A helical minibinder against a barstar family protein

The starting design was an 83-residue minibinder that laid its first and third helices against a barstar family protein from Brevundimonas sp. All structures and binding outcomes described here came from a model, and none was measured.

Target sequence: MPLRLEIESGKIDGLEDVHDLVAELPGLPIWFGRNLDALSELAYFVKEPLDIVLINSSALERRLGRRDYKALMSTLEDIRDSPNDDPNWQPVTLTLTPLRR

Starting design: PPKPEEMTPEQRAIFERRKAKVMKMVNSQSEAFEGTPFLEQDAKEVARRLDEAGLLDLKELADIAIEVMHEMYAKLQEAKARQ

Backbone model:
């Protein structure tokens, strides 16, 4: 079964909350970096397919501010796309649910 | 898996591209070793271990690099514990 990284916008008050969620993923090294550069390489560190789900994603920009929101979204897209040129390495999906209903 | 000296030019290109991707991942963790800088010489040792392995598979190369970083982290923790 895929691993799930669920980012619920109502529970996010800053990037540290996102890093807290990432740190809960099973099998991640204890030394895994708590910064966006390290996070962008997450696909190398998971042993199972990973589903990243942003719940109420249209509210996330308000919770983080524009700068952090853009940086996080760019990072999540990098996770999804890295390392996509290996046909046996497609472990990450990114799903946005703009409104929680 | 072929050793570096046994690789065709095409295999060498694949290896170098995949090694470069793995080294980018290694360097992205450099500030994150719990506030201890990952030194340039540590990255060079990871690169040396990848060259020694000479594997073409991206996942296998990444796994080697992560294992070497585990070793480096463990040595750092042992050194801190003795201070």
């Amino acid at each position: 079964m895929p691993l799930r990284l669920e980012i619920e916008s109502g529970k996010i008050d800053g990037l540290e909350d996102v890093h807290d969620l990432v740190a809960e993923l099973p099998g991640l090294p204890i030394w895994f970096g708590r910064n966006l550069d390290a996070l962008s390489e997450l696909a190398y560190f998971v042993k199972e397919p990973l589903d990243i789900v942003l719940i109420n994603s249209s509210a996330l920009e308000r919770r983080l501010g524009r700068r952090d929101y853009k940086a996080l979204m760019s990072t999540l897209e990098d996770i999804r796309d890295s390392p996509n040129d290996d046909p046996n390495w497609q472990p990450v999906t990114l799903t946005l649910t703009p409104l929680r209903r | 898996p072929p050793k570096p000296e046994e690789m065709t030019p095409e295999q060498r290109a694949i290896f170098e591209r995949r090694k470069a991707k793995v080294m980018k991942m290694v360097n992205s963790q450099s500030e994150a070793f719990e506030g201890t800088p990952f030194l340039e010489q540590d990255a060079k040792e990871v690169a040396r271990r990848l060259d020694e392995a000479g594997l073409l598979d991206l996942k296998e190369l990444a796994d080697i690099a992560i294992e070497v970083m585990h070793e480096m982290y463990a040595k750092l923790q042992e050194a801190k514990a003795r201070q």

On binder helix 1, R17 and K21 formed salt bridges with target D85, and K24 with target E41. Binder M25 and Q29 lay against an aromatic surface made of target W31, F32, Y44 and F45. Helix 3 ran from target Y44 and W89 to target W31, where binder I66, M69, H70 and Y73 gathered. Each new design was made from, and compared with, the best so far, called the parent sequence.

When the binder underwent A32Y+L58N, its complex was predicted to form far less readily. A32 in helix 1 had rested on target G33, and L58 in helix 3 on target Y44. The mutant could not be placed reliably. Tyrosine may have crowded the target loop, or asparagine may have suited the aromatic ring poorly.

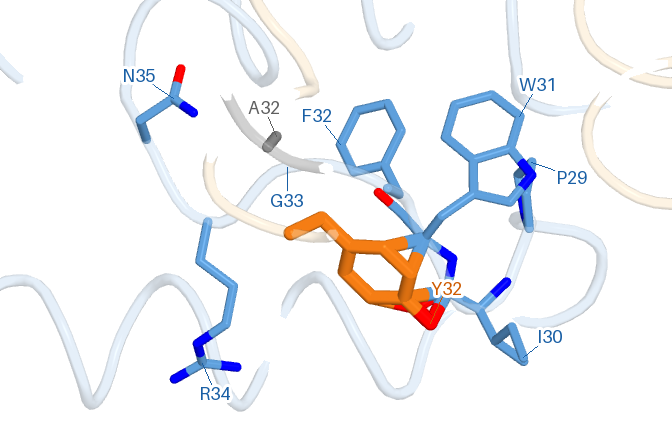
Binder A32Y beside target W31, G33 and R34, with the old side chain gray, the new one orange and target residues blue. Only one of the repeated predictions is pictured each time, with dashes for its possible hydrogen bonds; the discussion ignores those that don't recur across predictions.

According to the model, Q29M likely diminished binding greatly. In helix 1, Q29 had touched target W31, F32, A38 and F45 while hydrogen bonding to the backbone of target G33. Methionine has similar reach but no amide to make that bond, which may explain why no dependable binding mode emerged.

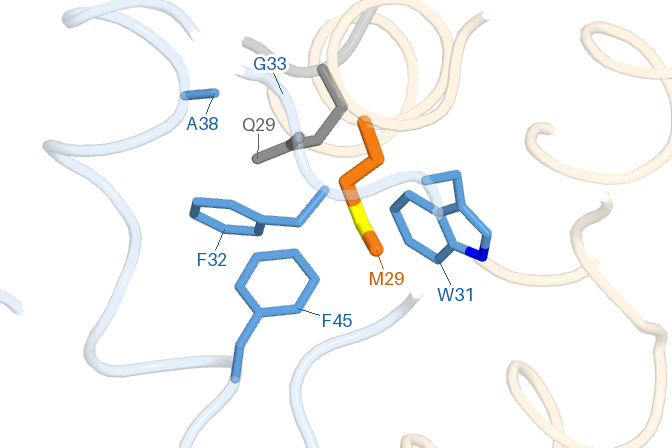
Binder Q29M, overlaid on the parent pose, among target W31, F32, G33, A38 and F45.

With L58M+K59I in place, the binder was predicted to fall far short of the parent sequence. These helix 3 neighbors had leaned on target Y44 and W89, respectively. Both replacements were hydrophobic, yet the binder's position became uncertain, suggesting that nonpolar character alone did not satisfy these rings.

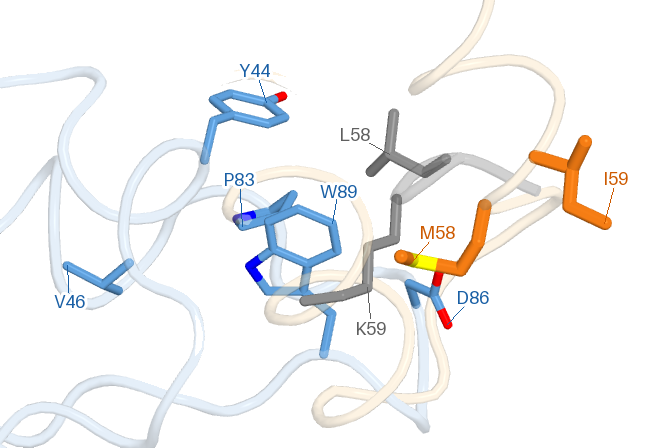
Binder L58M+K59I, overlaid on the parent pose, near target Y44 and W89.

Introducing K59Y brought a steep decline in predicted binding. The lysine had lain against target W89, whereas the tyrosine mutant had no well-defined placement. A flexible chain with a positive tip can suit a tryptophan in acidic surroundings, and a rigid, neutral ring was perhaps a poor substitute.

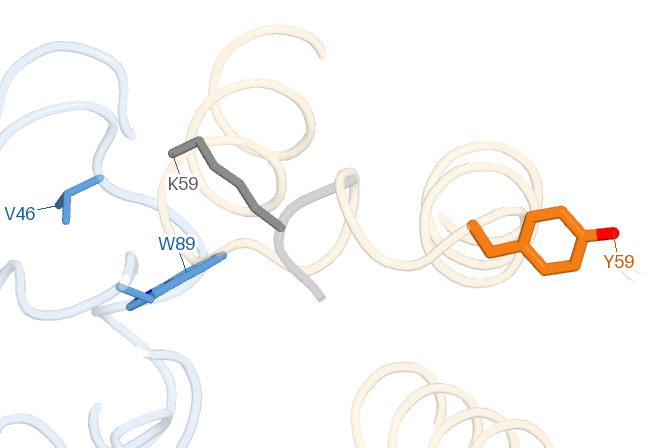
Binder K59Y, overlaid on the parent pose, near target V46 and W89.

The S28H+Q29W mutant looked, in the model, like a large step backward. Binder S28 had sat against target D37, beside the aromatic site occupied by binder Q29. Two bulky rings may have held helix 1 away from the target, although the modelled complex was too uncertain to show this.

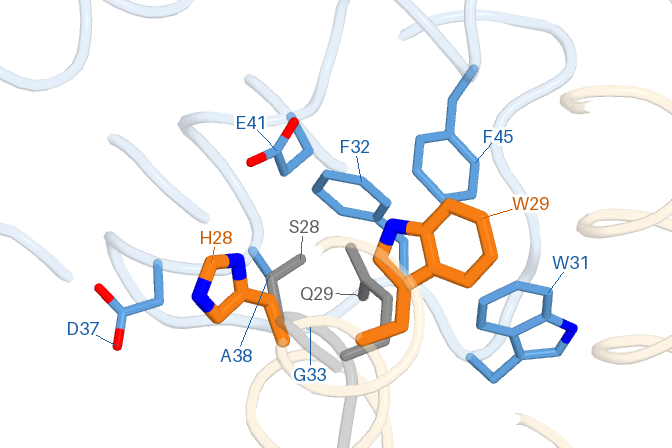
Binder S28H+Q29W, overlaid on the parent pose, facing target W31, D37, A38 and F45.

The binder bearing S28H alone greatly underperformed the parent sequence in the prediction. Even with Q29 retained, replacing the serine next to target D37 was enough to leave the docking unresolved. The likely inference was that this spot had little room for a ring.

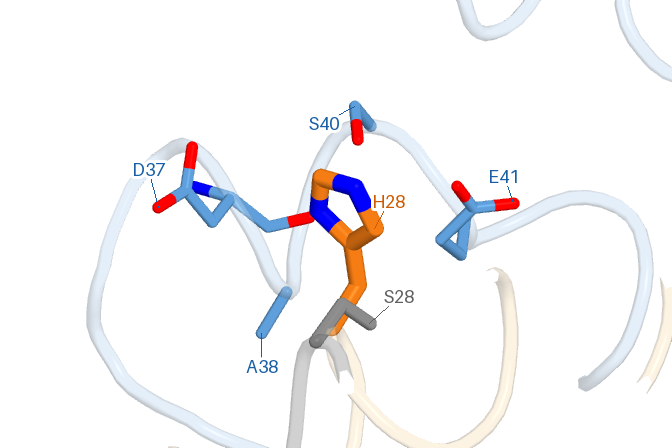
Binder S28H, overlaid on the parent pose, near target D37, A38 and E41.

When the binder underwent A43L+L58V, its complex was predicted to form more readily. Position 43 in helix 2 made no lasting target contact before or after. Valine at 58 kept the contact with target Y44, and the adjacent binder loop residue D57 gained packing against target D86. The shorter side chain may have let the loop settle closer, or leucine may have steadied the fold, but neither mutation was tested alone. Both were carried forward in the new parent sequence.

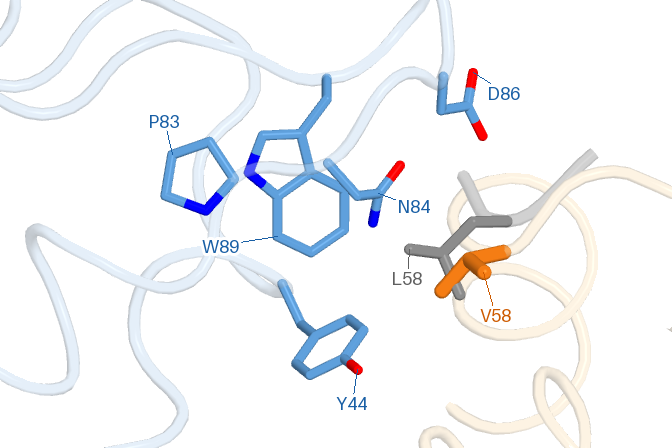
Binder L58V near target Y44, D86 and W89.

By the model's account, K59M+M69V likely weakened binding severely. In the parent sequence, K59 lay against target N88 and W89, and M69, farther along helix 3, against target W31. The mutant lacked a trustworthy pose. Losing the charge at one site or the reach at the other could have been responsible.

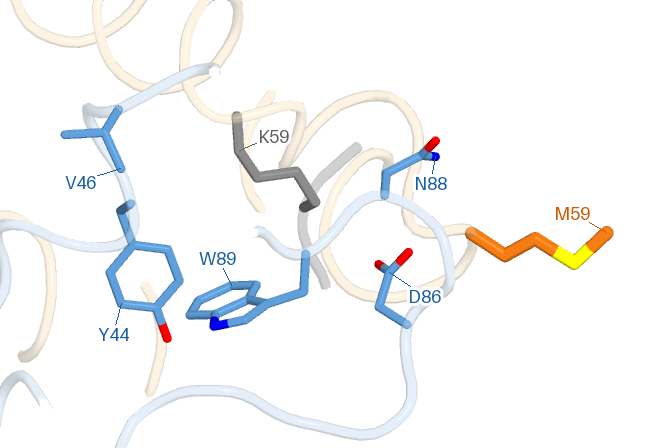
Binder K59M, overlaid on the parent pose, near target D86, N88 and W89.

With S28F+K59N in place, predicted binding fell far below that of the parent sequence. Binder S28 had only grazed target N35, D37, A38 and E41, while K59 had reached target N88 and W89. No clear arrangement was found for the mutant, plausibly because phenylalanine was too large or asparagine too short.

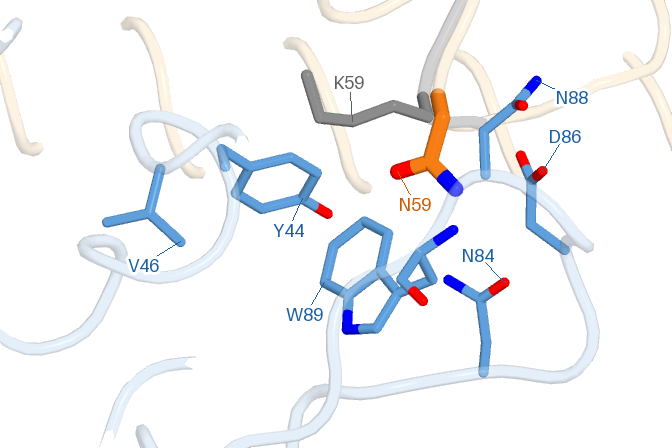
Binder K59N, overlaid on the parent pose, near target Y44, N88 and W89.

Introducing Q29N+E60M gave a sharp drop in computed binding. E60 in helix 3 had merely brushed target N88, whereas Q29 was lodged among the target's aromatic rings. Asparagine keeps the amide but is one carbon shorter and may have failed to reach target G33. The uncertain structure could not confirm this or exclude an effect of E60M.

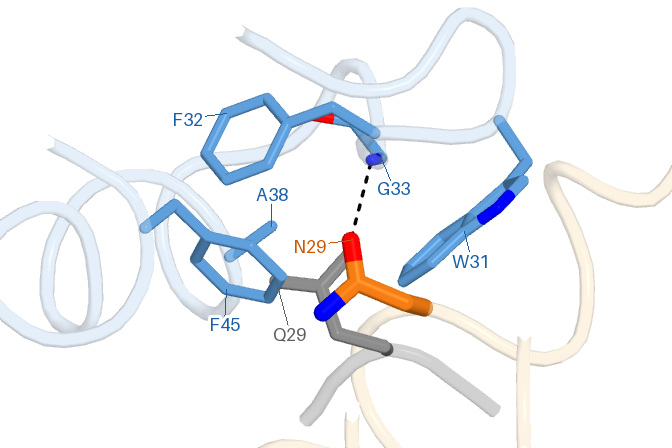
Binder Q29N among target W31, F32, G33, A38 and F45.

The S28Q+V58N mutant looked like a major setback for predicted binding. It enlarged the serine near target D37 and put a polar amide where valine had met target Y44. The model settled on no convincing complex. Crowding or lost hydrophobic contact could each have contributed.

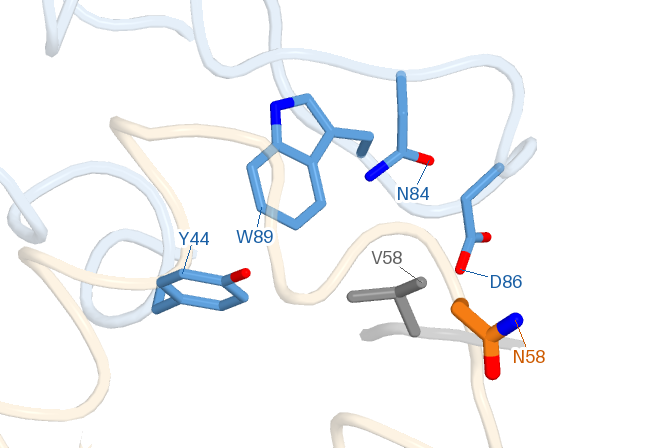
Binder V58N, overlaid on the parent pose, near target Y44, D86 and W89.

The binder bearing M25K+D57W was predicted to perform far worse than the parent sequence. M25 in helix 1 had covered target E41, Y44 and F45, and D57 had hydrogen bonded to target N88 despite the nearby negative charge of target D86. The new contacts could not be established, but burying a lysine or fitting tryptophan into the loop may have been costly.

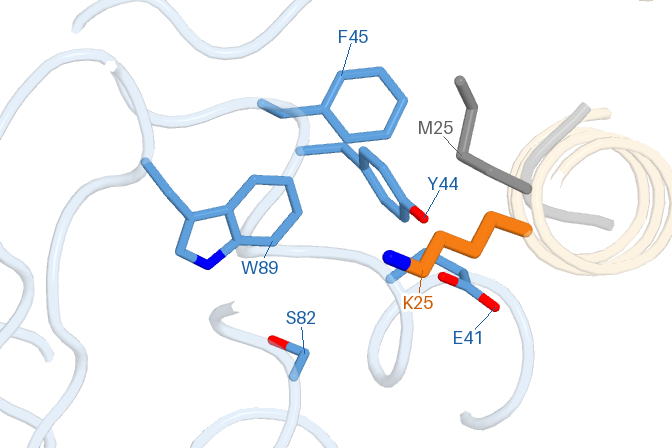
Binder M25K, overlaid on the parent pose, facing target E41, Y44 and F45.

When the binder underwent K21M+M25Q, its complex was expected to form much less readily. In this parent sequence, K21 of helix 1 only skimmed target Y44, while M25 pressed against target Y44 and F45. A polar glutamine probably suited those rings poorly, though the mutant's orientation was doubtful and the lost lysine may also have mattered.

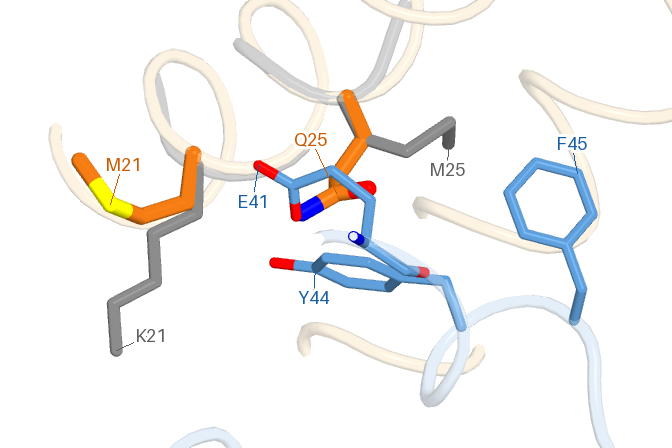
Binder K21M+M25Q, overlaid on the parent pose, facing target E41, Y44 and F45.

From what the model said, D42M likely enhanced binding. Neither side chain at this helix 2 position touched the target consistently. Elsewhere, binder A32 lost its contact with target G33, and binder F33 its contact with target W31. The contacts did not explain the gain, which may have arisen within the binder's own fold. D42M joined the parent sequence.

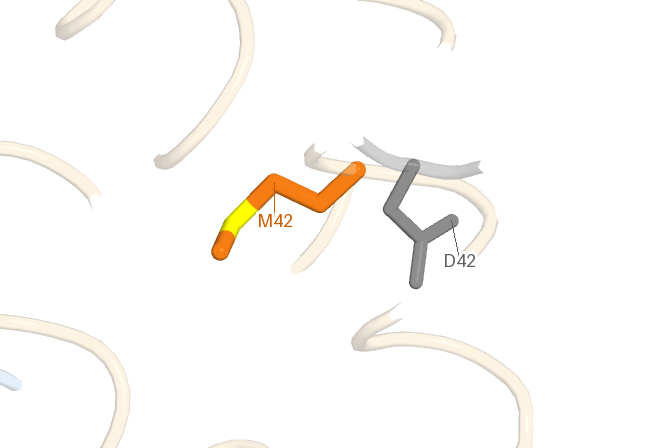
Binder D42M, with no target residue close enough to be drawn.

With M25L in place, the binder roughly matched the parent sequence in predicted binding. Leucine met target E41, Y44 and F45 just as methionine had, suggesting that another aliphatic side chain of similar size could serve. The mutation was not kept.

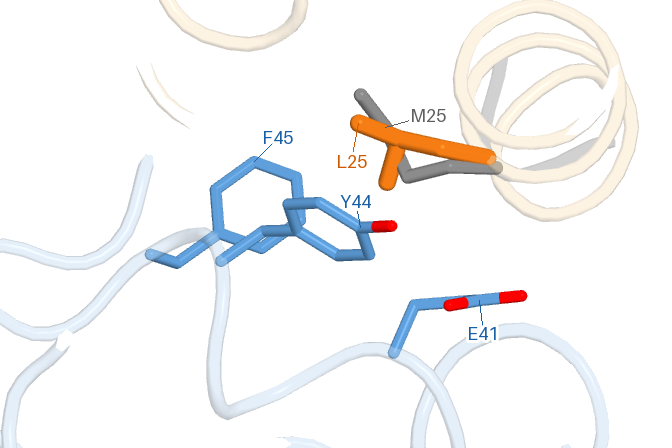
Binder M25L beside target E41, Y44 and F45.

Introducing D57P produced no clear shift in computed binding. Proline made only glancing contact with target D86, removing both the like-charge pairing there and the hydrogen bond to target N88. The two effects may have cancelled, and the parent sequence retained D57.

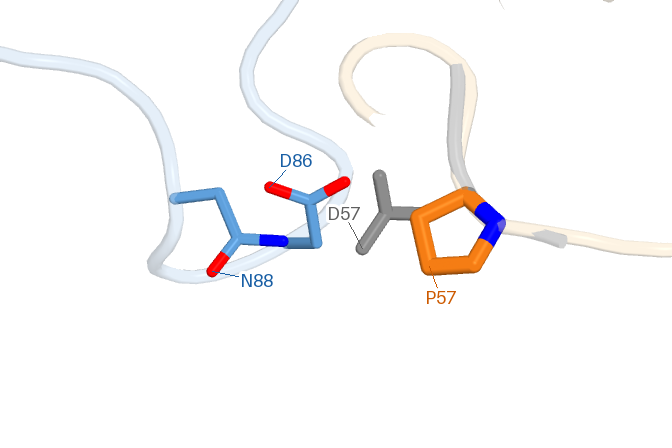
Binder D57P beside target D86 and N88.

The M25F mutant looked like a step backward in the prediction. Phenylalanine still contacted target E41, Y44 and F45. However, binder V58 shifted from target W89 to Y44, and binder K59 gained a hydrogen bond to the backbone of target Y44. Binder K24 lost its salt bridge to target E41, and binder Q29 its bond to target G33. The larger ring apparently reseated the binder at the expense of those polar contacts, and it was not carried forward.

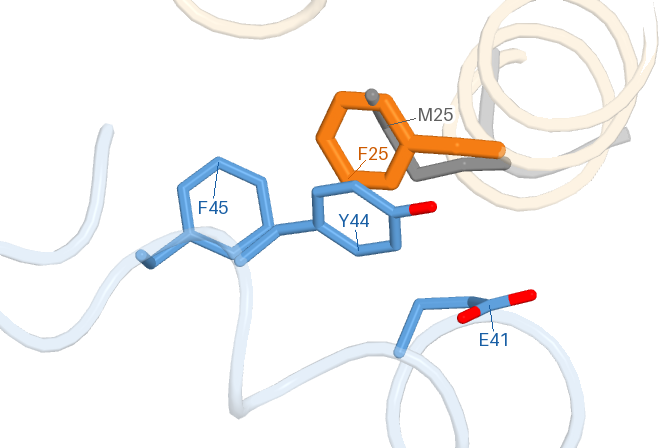
Binder M25F beside target E41, Y44 and F45.

The best design overall carried D42M+A43L+L58V. It was predicted to bind far better than the starting design, and its interface was modelled with confidence.

Final design: PPKPEEMTPEQRAIFERRKAKVMKMVNSQSEAFEGTPFLEQMLKEVARRLDEAGLLDVKELADIAIEVMHEMYAKLQEAKARQ

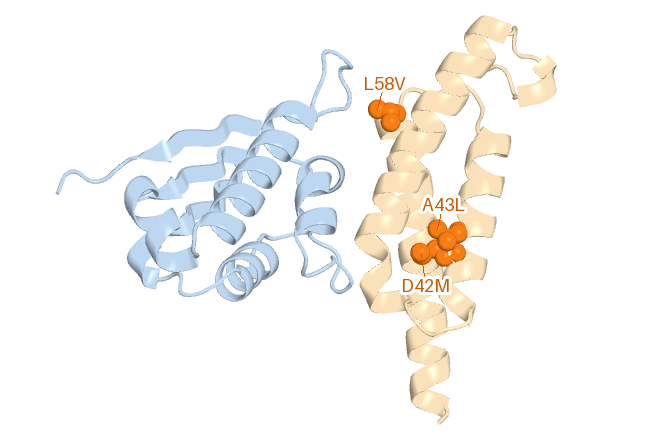
The final complex, with the target pale blue, the binder pale orange and the side chains from D42M+A43L+L58V as orange spheres.

The predictions favored a binder that covered the target's aromatic surface with closely fitted side chains and anchored them with polar contacts. On helix 1, this meant K24 paired with target E41, methionine or leucine at 25 against target Y44 and F45, and a small serine at 28 beside target D37. Glutamine at 29 packed among the rings and, in the final design, hydrogen bonded to the backbones of target G33 and A38.

On helix 3, the favored design had a compact hydrophobic valine at 58 against target W89 and a lysine at 59 along target Y44, N88 and W89. Binder A62 met target Y44, while binder I66, M69, H70 and Y73 surrounded target W31, though none of these was varied alone. Both predicted gains included a larger hydrophobic residue on helix 2, outside the interface.

The clearest mutations to avoid, each unfavorable by itself in the model, were M25F, S28H, Q29M and K59Y. Polar residues at binder positions 25 and 58 also appeared only in designs predicted to be much worse, although always alongside another mutation.